# A nanobody against sirohydrochlorin cobaltochelatase

The target is sirohydrochlorin cobaltochelatase from Betaproteobacteria, possibly a single domain of it. All structures and binding changes here are computational predictions, not measurements.

Target sequence: MKTRAIVLFAHGARDPRWAEPFNKITERLQSVLIDEEVRLCFLELMKPSLTDTVADIAYLGFKEITIVPLFMAQGGHLREDLPKILAQLREHHPEVKFHQTSAIGDAPELLDAIAQWVINTTRS

Starting nanobody: QVQLVESGGGSVQAGGSLRLSCVASGDTSSILVMGWFRQAPGKEREGVAALSVKYGNTYYADSVKGRFTVSLDNAKNTVYLQMNSLKPEDTALYYCAARIPGTGSGFRPKAFAYWGQGTQVTVSA

Predicted structure:
């Protein structure tokens, strides 16, 4: 029985259409990772929040949560807000082991893919 | 709306084989995952096997790995469950289920929006 969850974490915005690319990423993962808990949540302006998402997953009995920040840059939100939120989450959910990946903007293979996409698109 | 109809259940002796079929109709283009669940008397419904429609990858419960195979015929909108080396413990009502966008995640009943009526599999010692 799986006890690990993947939480995709994005900034959020007032316009719900802002989340459409993130919804597509989430659906792809949910289609491939059939037996895994995969959630999308937001820092602000959209629901669900990271805090509410973690509470729900912990209530379901999950023992490990991996947070994947879907941010291009490590601005103030990643450097300052996320560590504070994680500290509170660890305090409130001592039975859960939290992992955090680097943000997508730091993944070399994704940067290469973006560059290639730009090359391909601008040549047409 | 998606409708799912199972068939192929029956009685078999331990060590035998059965093949279940599930035909999907309606708005089948929305289906992300096709899965098989089962429920034995007095037990909760449990995941057995599943297949991603778009990507083709599969998942099997530990109790059925190596014995059961899930497959898809896209032309017929039909998912199959080939059950080999059947044991009395496999006796259950088998359900076909479909996951669509927004339904959820994990191999749990709540992550599946559409369900068939079930087909009985009985394995005698």
């Amino acid at each position: 029985m799986k006890t690990r969850a993947i939480v995709l974490f994005a900034h959020g915005a007032r316009d719900p259409r802002w989340a459409e690319p993130f919804n597509k990423i989430t659906e792809r993962l949910q289609s491939v990772l059939i037996d895994e808990e995969v959630r999308l949540c937001f820092l602000e302006l959209m629901k669900p929040s990271l805090t509410d998402t973690v509470a729900d997953i912990a209530y379901l009995g999950f023992k490990e949560i991996t947070i994947v920040p879907l941010f291009m840059a490590q601005g103030g939100h990643l450097r300052e807000d996320l560590p504070k939120i994680l500290a509170q989450l660890r305090e409130h959910h001592p039975e859960v082991k939290f992992h955090q990946t680097s943000a997508i903007g730091d993944a070399p293979e994704l940067l290469d893919a973006i560059a290639q996409w730009v090359i391909n698109t601008t040549r047409s | 709306q998606v409708q799912l109809v199972e068939s192929g259940g029956g009685s078999v002796q331990a060590g035998g084989s059965l093949r279940l079929s599930c035909v999907a109709s309606g708005d089948t283009s929305s289906i992300l995952v096709m899965g098989w669940f089962r429920q034995a008397p007095g037990k909760e419904r449990e995941g057995v096997a599943a297949l991603s429609v778009k990507y083709g990858n599969t998942y099997y419960a530990d109790s059925v790995k190596g014995r059961f195979t899930v497959s898809l015929d896209n032309a017929k909108n039909t998912v199959y469950l080939q059950m080999n080396s059947l044991k009395p413990e496999d006796t259950a009502l088998y359900y076909c289920a479909a996951r669509i966008p927004g339904t959820g995640s994990g191999f749990r009943p709540k992550a599946f929006a559409y369900w068939g009526q079930g087909t009985q599999v009985t394995v005698s010692a």

Numbering runs sequentially along each chain, without an antibody scheme. Residues belong to the nanobody unless marked as the target's.

The starting design gathers Val33 of CDR1 and Ala50 and Tyr59 of CDR2 around target Ile34, a loop residue. Tyr55 lies against the preceding helix, while Ser52, Asn57 and Arg99 hydrogen-bond to nearby target backbone. CDR3 continues toward the following strand, where Ser105 and Gly106 bond to backbone and Arg108 pairs with target Glu37. Each step mutates the parent, the best design so far.

## Step 1: Positions 55 and 104

The pair p.Tyr55Ser/p.Gly104Leu ranks worse than the starting design. Serine gives up the ring's packing against target Ser31 and Val32, and Leu104 only grazes the target strand. Lost helix coverage is a plausible cost, though the mutations are not separated.

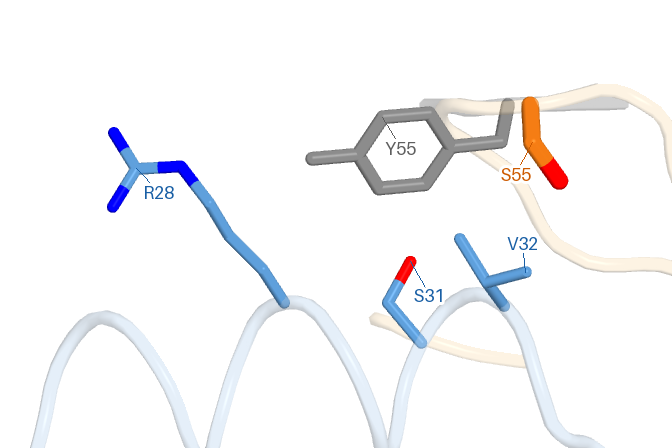
The p.Tyr55Ser mutation, old side chain gray and new orange, with target Arg28, Ser31 and Val32 in blue. Dashes in these pictures mark polar contacts in a single prediction; a bond that most other predictions lack is treated as absent in the text.

## Step 2: Positions 32, 59 and 104

With p.Leu32Arg/p.Tyr59His/p.Gly104Phe, the design is predicted to bind more tightly and becomes the parent. Two nearly idle positions engage: Arg32 forms a salt bridge with target Glu27, and Phe104 rests against target Arg39 and Leu60. His59 keeps tyrosine's contacts, and Thr103 gains a backbone hydrogen bond to target Arg39. Any of the three mutations could contribute.

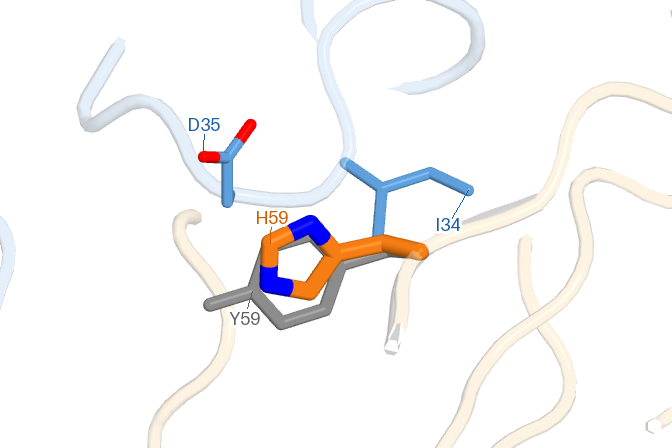
The p.Tyr59His mutation beside target Ile34 and Asp35.

## Step 3: Positions 52 and 103

The calculation favors p.Ser52Ala/p.Thr103Lys, and both carry forward. Ala52 trades a hydrogen bond to target Ser31 for nonpolar contact with target Ile34. Lys103 retains threonine's contacts and adds a salt bridge to target Asp56, which may offset the like charge of nearby target Arg39.

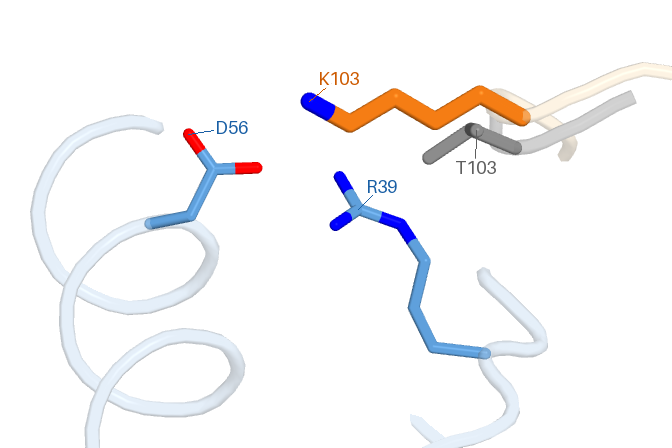
The p.Thr103Lys mutation with target Arg39 and Asp56.

## Step 4: Position 58

The p.Thr58Ala variant ranks about level, so the parent stays. Either side chain merely brushes target Ile34, suggesting that this CDR2 position is peripheral.

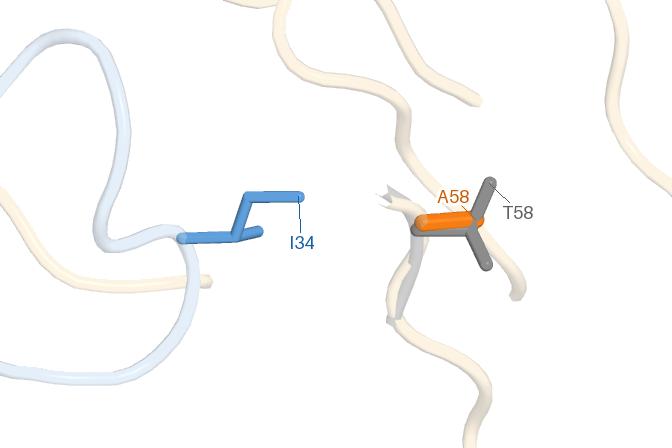
The p.Thr58Ala mutation near target Ile34.

## Step 5: Positions 51 and 99

Combining p.Leu51Ile/p.Arg99Asn leaves the design far behind in the prediction, with no reliable pose. Leu51 hardly meets the target in the parent, whereas Arg99 bonds to the backbone of target Gln30, Leu33 and Ile34. Asparagine is probably too short to span that network, although an effect of Ile51 cannot be excluded.

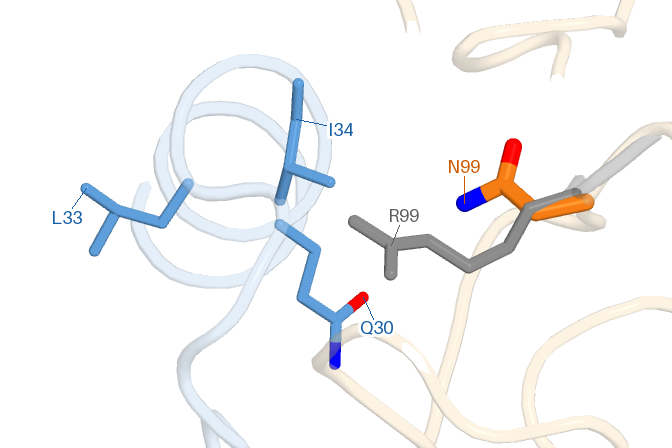
The p.Arg99Asn mutation, overlaid on the parent's pose, with target Gln30, Leu33 and Ile34.

## Step 6: Positions 55 and 101

The p.Tyr55Lys/p.Pro101His variant is strongly disfavored by the calculation and cannot be placed with confidence. Both original rings lean on the target helix, Tyr55 on its Ser31 and Val32, Pro101 on its Glu27. Replacing them may sacrifice both packing and proline's restraint on CDR3.

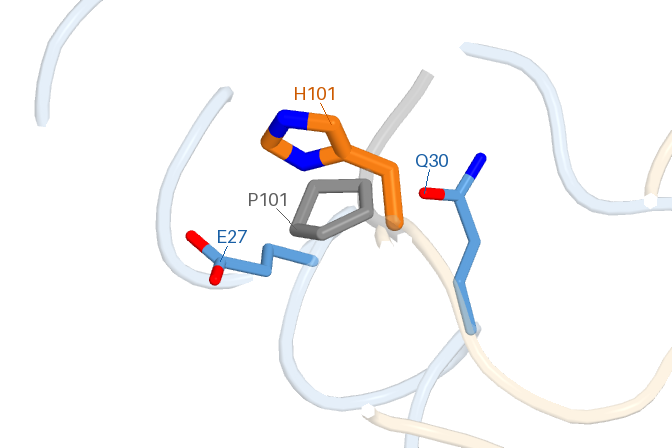
The p.Pro101His mutation, overlaid on the parent's pose, with target Glu27 and Gln30.

## Step 7: Positions 33 and 103

With p.Val33Leu/p.Lys103Thr, predicted binding is weaker. Threonine keeps the contacts with target Arg39 but loses the salt bridge to target Asp56. Leu33 still meets target Ile34, while Ala52 no longer does. Lost charge pairing and crowding could both contribute.

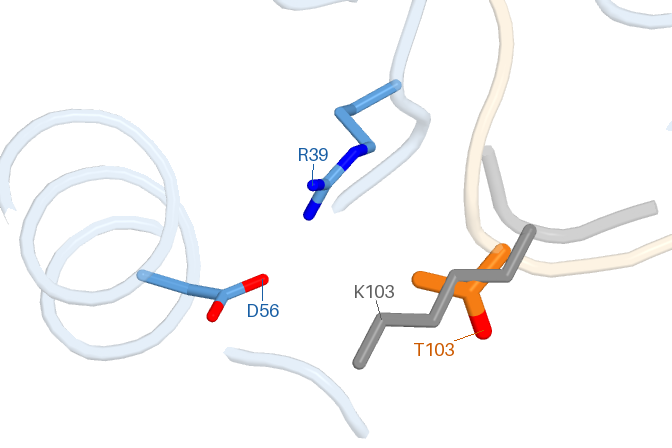
The p.Lys103Thr mutation with target Arg39 and Asp56.

## Step 8: Positions 32 and 59

The double reversion p.Arg32Leu/p.His59Tyr ranks far worse. Leucine touches target Glu27 but cannot pair with its charge as arginine does, and tyrosine covers the same loop residues as histidine. At least one of these two mutations from step 2 therefore matters in this parent, with the salt bridge the more visible candidate.

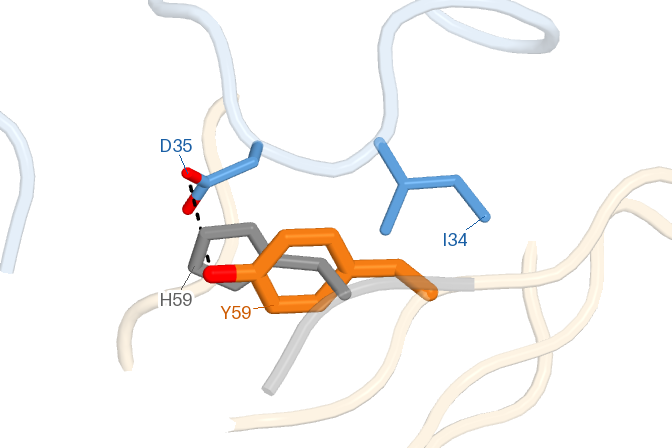
The p.His59Tyr mutation beside target Ile34 and Asp35.

## Step 9: Positions 55 and 105

The p.Tyr55Leu/p.Ser105Arg design is predicted to bind much more weakly. Leu55 reaches target Val32 but not target Ser31. Arg105 loses serine's hydrogen bonds to the backbone of target Glu36 and Val38, and Gly106 loses its backbone bond too. A long side chain may keep CDR3 from settling against the strand.

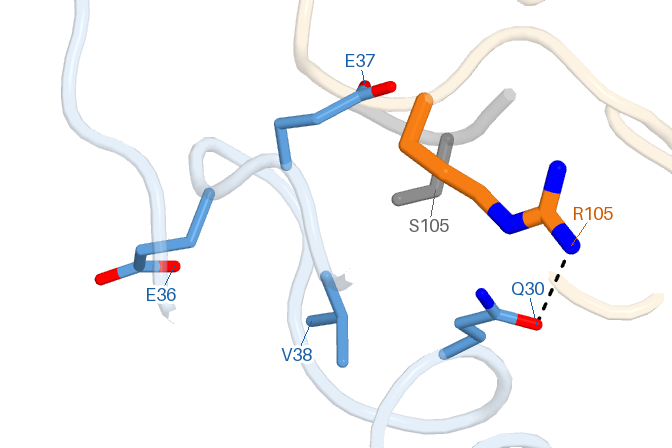
The p.Ser105Arg mutation with target Gln30, Glu36, Glu37 and Val38.

## Step 10: Position 107

On its own, p.Phe107Val comes out far behind in the prediction. Phe107 holds target Ile34 through packing and a main-chain hydrogen bond; valine instead contacts target Met1 and Asp35. Val33 and Ala50 also lose touch with that isoleucine, so the ring seems to organize the whole hydrophobic cluster.

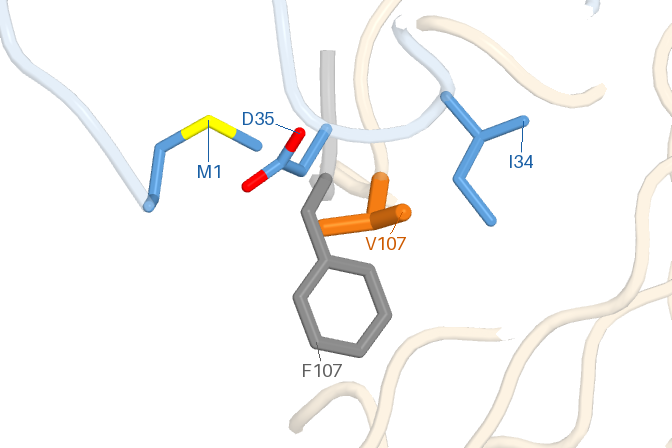
The p.Phe107Val mutation with target Met1, Ile34 and Asp35.

## Step 11: Position 59

The calculation disfavors p.His59Met. Methionine lies against target Ile34 and Asp35 as histidine does, so the local contacts do not explain the result. Elsewhere, Arg99 loses its bond to target Leu33.

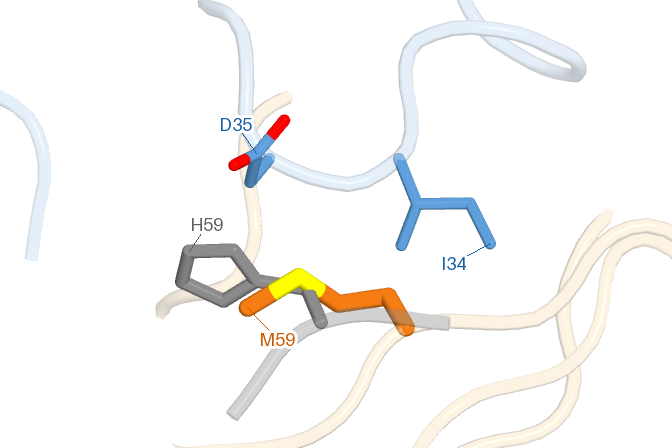
The p.His59Met mutation beside target Ile34 and Asp35.

## Step 12: Position 33

Taken alone, p.Val33Leu ranks worse. Leucine preserves valine's contact with target Ile34, but Ala50 and Ala52 lose theirs, as though the extra carbon overfills the pocket. The loss in step 7 thus cannot be assigned simply to removing Lys103.

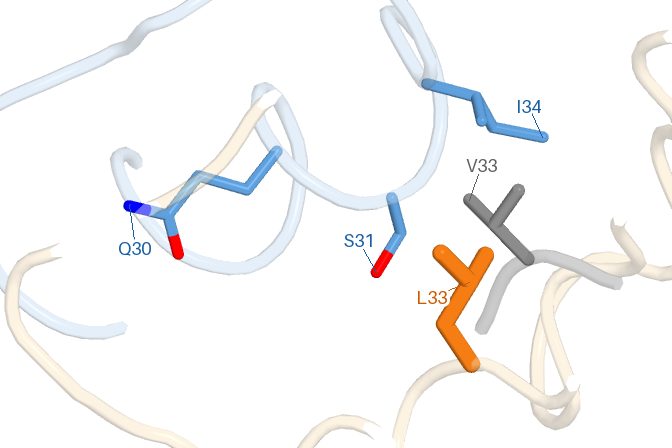
The p.Val33Leu mutation with target Gln30, Ser31 and Ile34.

## Step 13: Position 108

The p.Arg108Tyr variant comes out ahead in the prediction and becomes the parent. Arginine pairs with target Glu37 but sits close to positively charged target Arg39. Tyrosine hydrogen-bonds to that glutamate, keeps contact with target Phe62 and adds target Lys2. A neutral ring probably relieves repulsion while extending the packing.

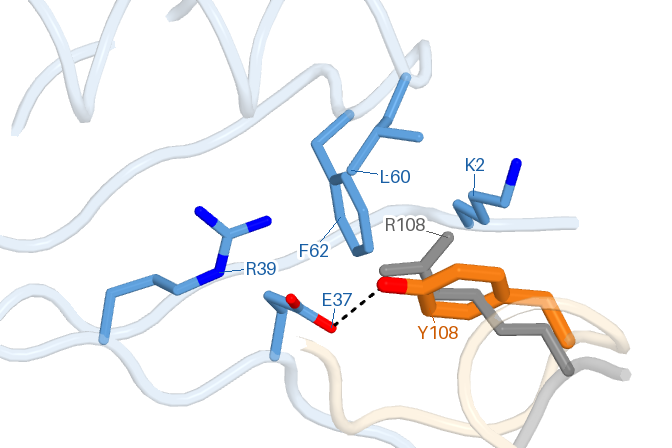
The p.Arg108Tyr mutation with target Lys2, Glu37, Arg39 and Phe62.

## Step 14: Positions 106 and 107

Predicted binding is much weaker for p.Gly106Arg/p.Phe107Ile. The original main-chain bonds to target Glu36 and Ile34 give way to bonds with target Glu37 and Asp35. This shifted pairing apparently costs more than the new contacts return.

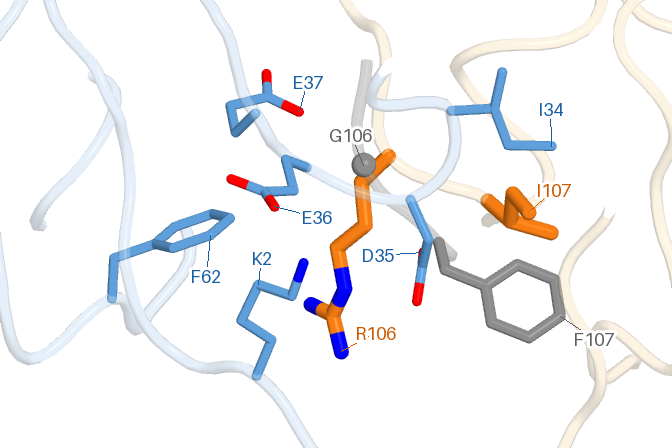
The p.Gly106Arg/p.Phe107Ile pair with target Lys2, Ile34 through Glu37, and Phe62.

## Step 15: Positions 105 and 106

The pair p.Ser105Gln/p.Gly106Ser ranks far worse and yields no dependable pose. In the parent, the serine hydroxyl and glycine main chain bond directly to target backbone. Such a close approach may leave little room for larger residues.

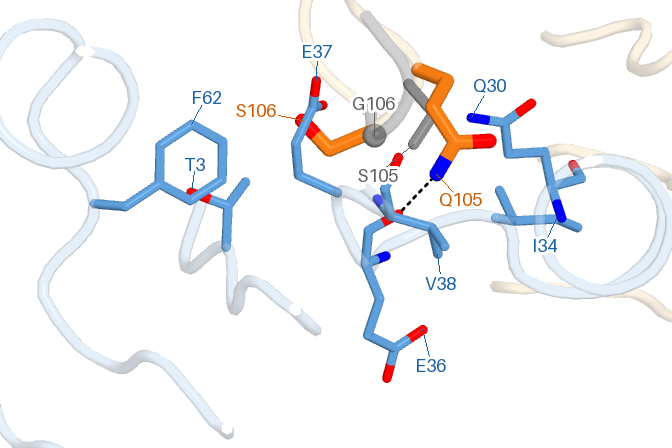
The p.Ser105Gln/p.Gly106Ser pair with target Gln30, Ile34 and Glu36 through Val38.

## Step 16: Positions 52 and 108

The calculation strongly disfavors p.Ala52Tyr/p.Tyr108Ile, leaving its placement uncertain. Tyrosine could overcrowd alanine's space beside target Ile34, while isoleucine cannot reproduce Tyr108's hydrogen bond to target Glu37. Either might be responsible.

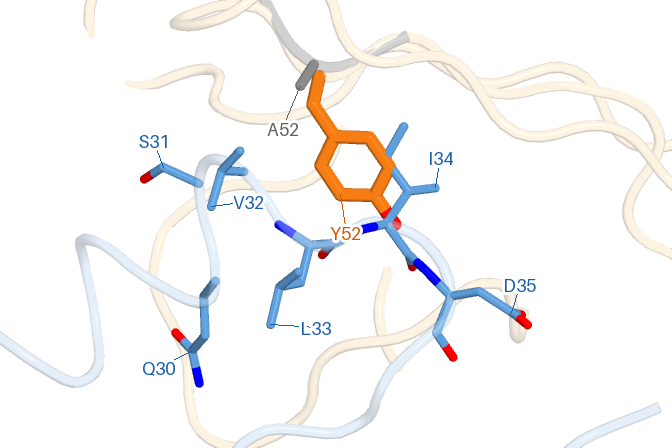
The p.Ala52Tyr mutation, overlaid on the parent's pose, with target Gln30 through Asp35.

## Step 17: Positions 102 and 106

With p.Gly102Ser/p.Gly106Asn, the design falls far behind in the prediction, and no trustworthy pose emerges. The parent's glycines make backbone hydrogen bonds to target Gln30 and Glu36, respectively. Side chains here may clash or resist the bends CDR3 needs.

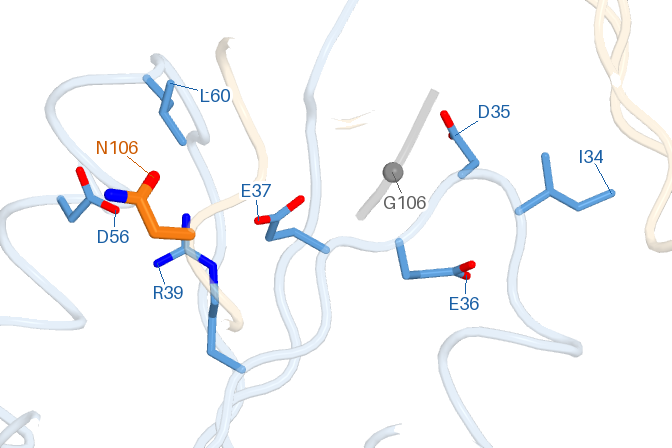
The p.Gly106Asn mutation, overlaid on the parent's pose, with target Ile34 through Glu37 and Arg39.

## The resulting design

The best design is that of step 13, which ranks far better than the start and has a confidently predicted interface. It carries p.Leu32Arg/p.Ser52Ala/p.Tyr59His/p.Thr103Lys/p.Gly104Phe/p.Arg108Tyr.

Final nanobody: QVQLVESGGGSVQAGGSLRLSCVASGDTSSIRVMGWFRQAPGKEREGVAALAVKYGNTHYADSVKGRFTVSLDNAKNTVYLQMNSLKPEDTALYYCAARIPGKFSGFYPKAFAYWGQGTQVTVSA

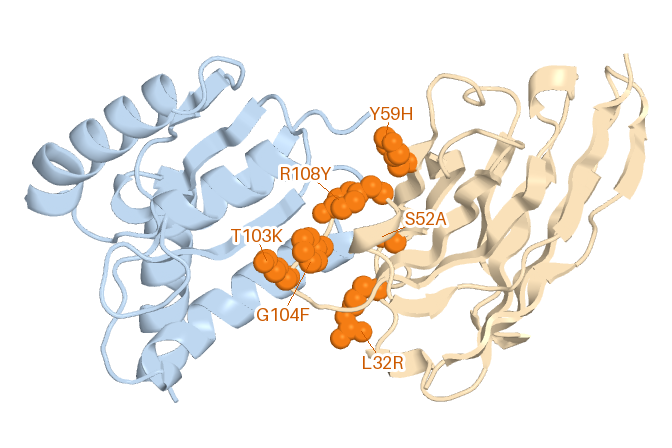
The final complex, target pale blue and nanobody pale orange, with side chains changed from the start as orange spheres.

## What this target wants

The predictions favor a snug pocket around target Ile34, built from Val33, Ala52, His59 and Phe107, with Arg99 reaching the adjacent backbone. They also favor a CDR3 that lies close against the target, with glycines at 102 and 106 and a small hydroxyl side chain at 105.

Along the target helix, the favored design keeps the rings of Tyr55 and Pro101. It also has Arg32, although in the final model this rests on target Ser31 without its earlier salt bridge. Around target Arg39, it uses a long cation at 103 to reach target Asp56, an aromatic ring at 104 and a neutral, hydrogen-bonding ring at 108.

Single mutations argue against leucine at 33, methionine at 59 and valine at 107, and for tyrosine over arginine at 108. Less certainly, since the mutations come in pairs, the predictions disfavor shortening Arg99, removing the ring at 55, or adding bulk at 52, 105 or 106.